# Nanobody design against the cyanophage Pam3 baseplate plug protein gp18

The binder covered a patch of the Pam3 gp18 domain-containing protein where a largely nonpolar strand surface met a short helix and several loops. Structures and binding effects throughout are computed predictions, and none was measured.

Target sequence: MIRIEFDPTNYNQLFSVILDSVEYMFHLSWNNSLSKRGFRESGWELTIYDPVLFDINDFLNSGEAQYDALIQGATKLMPNTQILNNSYFTKLPTGVLFCGDRSPEKGLSDEEYYIGLDNFGVGKRFDLYYTTREEALSL

Starting nanobody (VHH), numbered sequentially along the chain: DVQLVESGGGVVQPGGSLRLSCVASGYTSLILLMGWYRQAPGKEREKVAHINMFGDTNYADSAKGRFTISRDESKNTVYLQMNSLRPEDTAAYYCRAFNIVTERDYWGQGTLVTVSS

Backbone model:
Amino acid sequence: MIRIEFDPTNYNQLFSVILDSVEYMFHLSWNNSLSKRGFRESGWELTIYDPVLFDINDFLNSGEAQYDALIQGATKLMPNTQILNNSYFTKLPTGVLFCGDRSPEKGLSDEEYYIGLDNFGVGKRFDLYYTTREEALSL
Amino acid sequence: DVQLVESGGGVVQPGGSLRLSCVASGYTSLILLMGWYRQAPGKEREKVAHINMFGDTNYADSAKGRFTISRDESKNTVYLQMNSLRPEDTAAYYCRAFNIVTERDYWGQGTLVTVSS
């Protein structure tokens, strides 16, 4: 299992990730929506692009979606949940990409079991991990 | 703390069936690997079946074709359906959960299965 490196202070970032010896372009962004009582509509989203087709200069200048490079559209990050729809999108790696809970003793209330601005990244409650099917079988 | 509670053990005749349940409390969707182990009197604990986060199942040779492991993620529960039970299946059955993020193991107290005529 590997930890995916990202900057937890940057709410709109692009970075390359190597998964199963294949390079992907990750767009990790905070979607700021109004929260309702008992629900969280704001959250971190991950979009996955083909780095060969992705035009970083066009993305930075226009802010427009890179539809030709798109592998998987913006997906809201949830605790301990598969991010990759890899049974549907064949370009994705076959493992599990997920936000792992490092402090499960902290409880499961809507306020605590929510990946927010202050609790995501290195040394925080939630962090981004990838594991292969082979690694999951050997555990 | 995570707690695992097994249920569904009992006494059955050879050829009978039992369904074991394991409920994990204190965690939801945090436990990525769950499985069943058993220990017969005077023997070491052995794996029976496990299920991973992909839904992949693995069975001991003694369980293949007779036992089925399944997971209800919404209830944080793992089941072991045991069919065609034999006297050699008599053991205490233990639920295991392994958290691959924290690398912590959790074990239930066990449920007794007795197969006798």

On the target, the strands supplied V96, F98, G100, D101, Y129 and T131, and the helix R133, A136 and L137. M1, N80, T81, R102, P104 and the terminal L139 lay in loops. Each step changed the binder of the incumbent, the best design so far.

## 1. Y27D, L32F, D56F

With Y27D, L32F and D56F, the modelled interaction got weaker. No reliable pose emerged, so the new contacts were unknown. In the incumbent, CDR1 residues Y27 and L32 rested on target P104 and F98, while D56 in CDR2 formed a salt bridge with target R133. Phenylalanine cannot supply that charge, one possible cause of the loss.

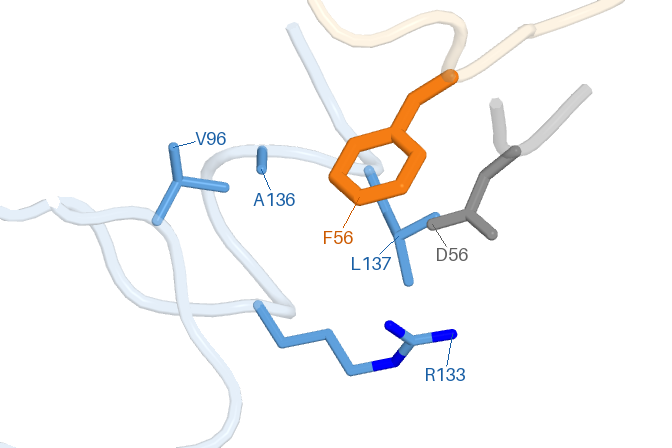
D56F beside target R133 and L137, with the old side chain gray, the new one orange and target residues blue. The close-ups each come from a single predicted structure, whose polar contacts are dashed; some don't hold up in repeat predictions, and the text doesn't count them.

## 2. Y27V, I100F, V101M

Y27V, I100F and V101M had a negative predicted effect, again without a dependable pose. In CDR3, I100 had lain against target M1, F98 and L139, and V101 against target F98, G100, R102 and Y129. Larger side chains may have fitted poorly there, while valine offered target P104 less surface than tyrosine.

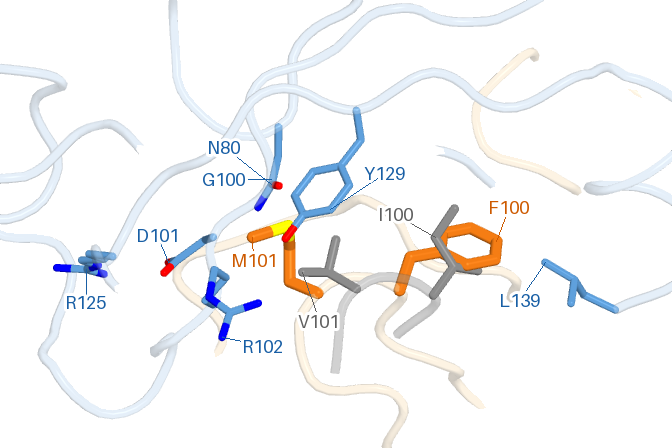
V101M and I100F, overlaid on the earlier pose, near target G100, R102, Y129 and L139.

## 3. D56E, N99L

The variant carrying D56E and N99L was inferior by the score. Glutamate kept the charge that had paired with target R133, and binder N99 had made no lasting target contact. With the pose uncertain, contacts could not explain the result.

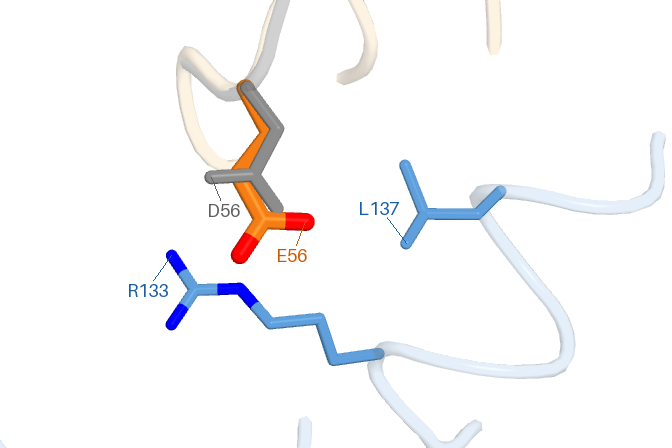
D56E, overlaid on the earlier pose, with target R133 and L137.

## 4. L30G, V101L

L30G with V101L weakened the modelled interaction and left the binder's placement unclear. Glycine removed the CDR1 side chain that had touched target N80. Leucine is longer than valine and branches farther out, which may not have suited the surface around target G100.

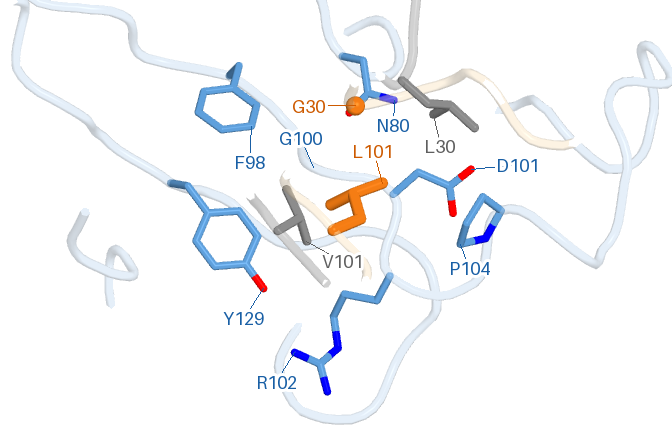
V101L and L30G, overlaid on the earlier pose, near target N80, F98, G100 and Y129.

## 5. L33V, F98Y

For L33V and F98Y, the predicted effect was positive. Both binder positions had leaned on target L139. V33 in CDR1 still did, while Y98 in CDR3 only grazed it, and binder M53 lost contact with target V96. These contacts did not explain the gain. Both changes entered the incumbent.

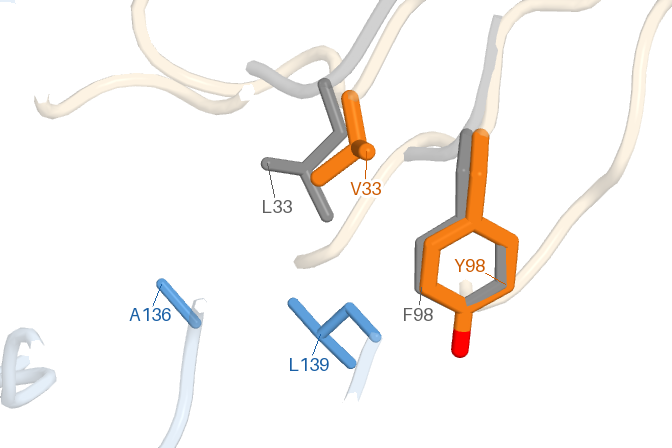
L33V and F98Y near target A136 and L139.

## 6. L30G, D56E

Combining L30G and D56E gave a design inferior by the score. In the new incumbent, binder L30 spread across target N80, T81, V96 and F98, whereas glycine merely brushed N80. Binder E56 preserved the salt bridge to target R133 and the contact with L137, making the missing leucine the likelier cause.

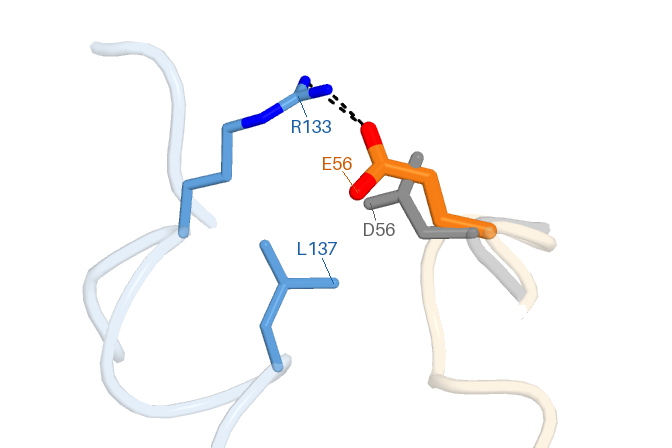
D56E with target R133 and L137, the old binder overlaid on the new pose.

## 7. L30S, I31Q

The modelled interaction got weaker with L30S and I31Q. Small, polar serine gave up nearly all of the leucine's packing. Next to it, I31 had touched target N80 and F98, while Q31 reached target D101 and hydrogen-bonded to its backbone. That bond apparently did not make up for the lost nonpolar contact.

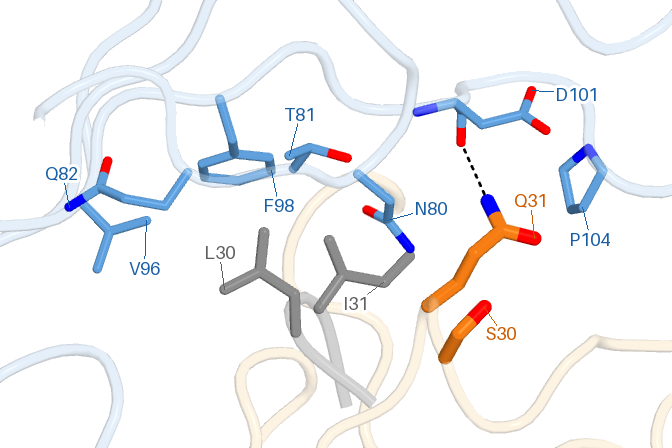
I31Q and L30S near target N80, T81, F98 and D101.

## 8. T28A, L30Y, F54L

T28A, L30Y and F54L together had a negative predicted effect. Alanine lacked the hydroxyl through which T28 could hydrogen-bond to the backbone of target N80. Y30 hardly met target N80 and T81, suggesting that bulk was no substitute for leucine's shape. In CDR2, L54 kept target V96 and R133 but lost G95, T132 and A136. New hydrogen bonds elsewhere did not rescue the design.

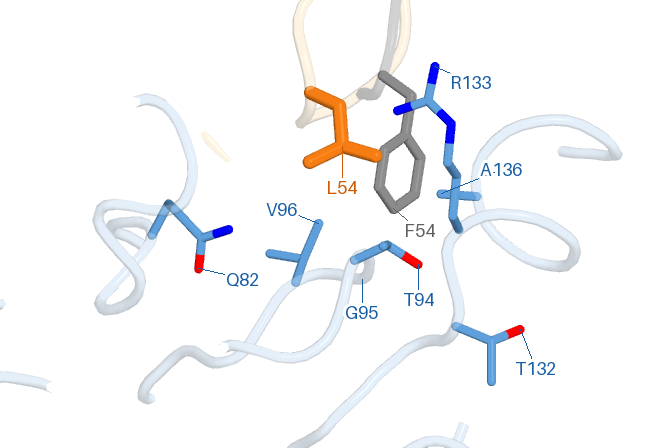
F54L among target G95, V96, T132, R133 and A136.

## 9. L30I, D56E, N58E

After L30I, D56E and N58E, the design was far inferior by the score, and its pose shifted. Isoleucine, which branches closer to the backbone than leucine, retained only target N80. E56 kept the salt bridge, and E58 skimmed target L137, where N58 had made no stable contact. Reduced CDR1 packing may have contributed, but the shift made blame hard to assign.

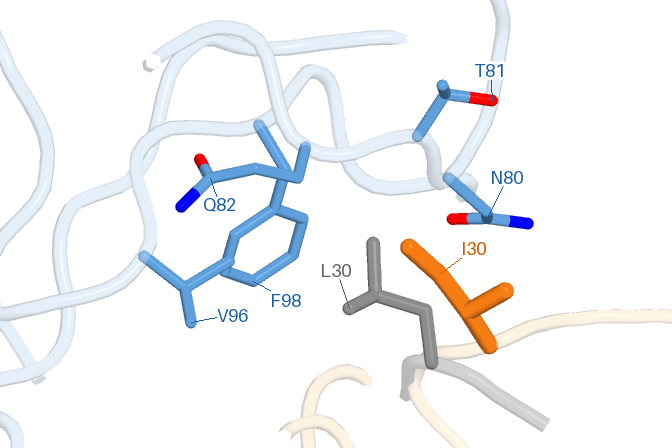
L30I near target N80, T81, V96 and F98.

## 10. G26D, D56G

G26D plus D56G made the modelled interaction weaker. Binder G26 had just reached target L108, and aspartate found no consistent partner. Glycine at 56 abolished the salt bridge with target R133 and most of the contact with L137, probably the costlier loss.

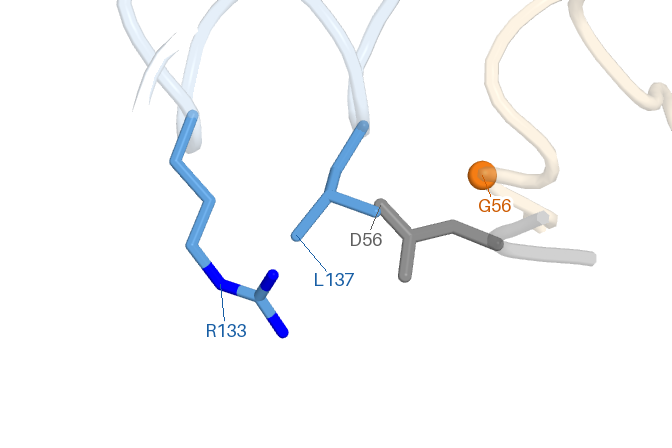
D56G with target R133 and L137.

## 11. T28W, I31Q, N58D

The predicted effect of T28W, I31Q and N58D was positive. W28 surrendered the hydrogen bond to target N80 and made no persistent contact. Q31 kept isoleucine's packing on target N80 and F98, extended it to G100 and D101, and hydrogen-bonded to N80 and the D101 backbone. D58 settled against target L137.

Unlike in step 7, glutamine had binder L30 beside it. Its amide plausibly suited this polar edge of the strand surface, though its contribution was not isolated. All three changes were carried forward.

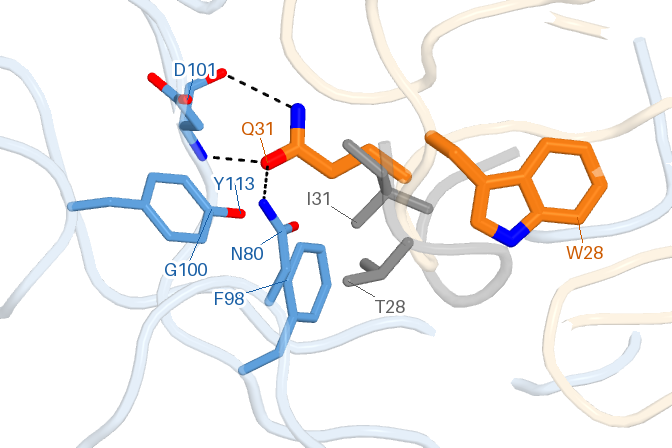
I31Q and T28W near target N80, F98, G100 and D101.

## 12. N52L, F54V

With N52L and F54V, the modelled interaction got much stronger. Binder N52 had hydrogen-bonded to the backbone of target R133 and touched A136 and L137. Leucine traded that bond for packing along R133, A136 and L137, a helix face that offered mostly nonpolar surface. V54 kept target V96 but released R133.

The smaller residue at 54 may have made room for the leucine, although the two were not tried separately. Binder L30 also gained a backbone hydrogen bond to target N80. This variant became the incumbent.

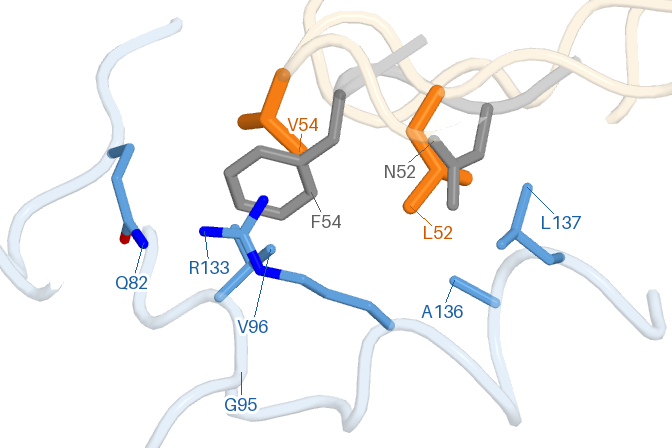
N52L and F54V against target V96, R133, A136 and L137.

## 13. Y27W, L52F, V101T

Y27W, L52F and V101T had a strongly negative predicted effect. W27 kept target P104 and added L108. F52 left target R133 and reached toward V96 and T131, while binder V54 lost V96, as though displaced by the ring. T101 lost target F98. Threonine resembles valine in shape, but its hydroxyl probably suited that aromatic neighbour poorly.

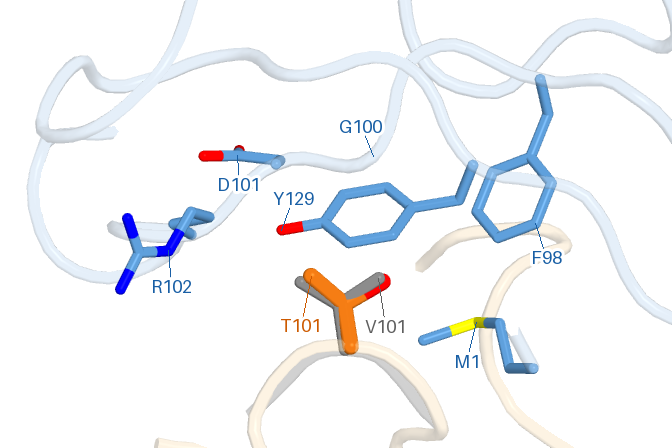
V101T near target F98, G100, R102 and Y129.

## 14. D58E, I100G

The modelled interaction became much weaker under D58E and I100G. Binder E58 touched target L137 just as aspartate had. Glycine at 100 abandoned target F98 and L139 and scarcely reached M1. Uncovering this hydrophobic patch was the likelier cause, and CDR1 also lost contacts with target P104 and T81.

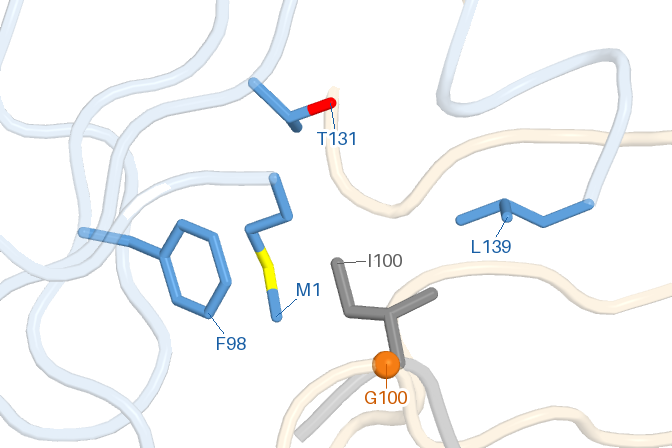
I100G near target M1, F98 and L139.

## 15. D58K, Y98D

D58K with Y98D proved far inferior by the score. Lysine still touched target L137 but reversed the charge on the CDR2 loop facing R133. Binder Y98 by now packed against target L139, which aspartate hardly reached. Its carboxylate may also have been unwelcome near the target's C-terminus. Binder L30 lost target N80 and T81 as well.

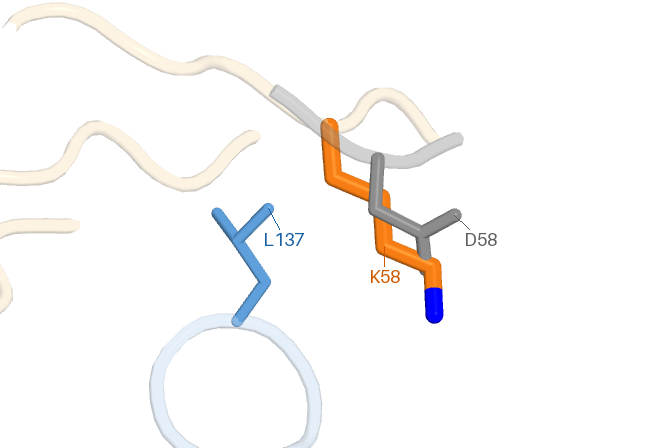
D58K beside target L137.

## 16. R96I, T102Y

For R96I and T102Y, the predicted effect was strongly negative, and the pose moved. Binder R96 had hydrogen-bonded to the backbone of target L139, which an isoleucine side chain cannot do. Binder T102 had contacted target R102 and P104, but tyrosine kept only P104. Binder Q31 also lost its bond to target D101. Either change could have unsettled the fit.

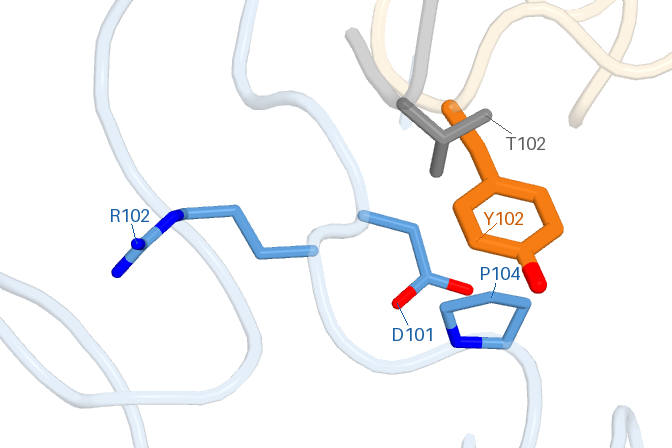
T102Y near target D101, R102 and P104.

## The best design

The design from step 12 was best overall, far superior to the start by the score and with a confidently predicted interface. It carried T28W, I31Q, L33V, N52L, F54V, N58D and F98Y.

Final sequence: DVQLVESGGGVVQPGGSLRLSCVASGYWSLQLVMGWYRQAPGKEREKVAHILMVGDTDYADSAKGRFTISRDESKNTVYLQMNSLRPEDTAAYYCRAYNIVTERDYWGQGTLVTVSS

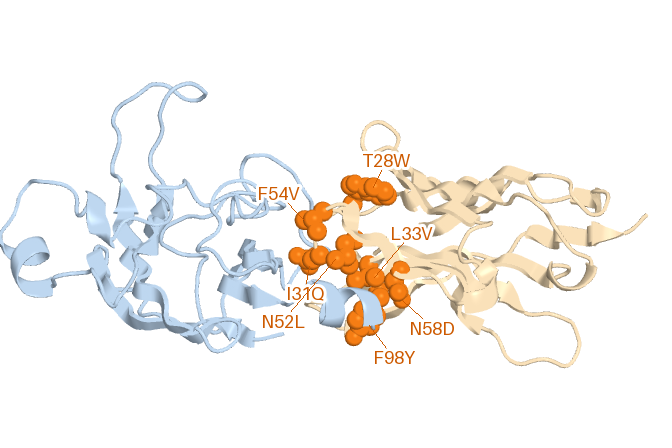
The final complex, with the target pale blue, the binder pale orange and side chains differing from the start as orange spheres.

## What the target wanted

Because changes came in groups, these preferences are inferences. The predictions favored aliphatic side chains of the right shape: binder L30 against target N80, T81 and F98, I100 against target M1, F98 and L139, and V101 against target F98, G100 and Y129. At the helix, they favored binder L52 along target R133, A136 and L137, paired with a small V54 on target V96.

Around this core, the favored binder had D56 for the salt bridge to target R133, Q31 and R96 for hydrogen bonds to the backbones of target D101 and L139, and an aromatic residue at 98 against L139. It also kept Y27 and T102 on target P104, and D58 beside L137.

The predictions argued against replacing binder L30, even with isoleucine, and against enlarging residue 101 or making it polar. They also disfavored designs with glycine or phenylalanine at 56 or 100, phenylalanine at 52, or aspartate at 98.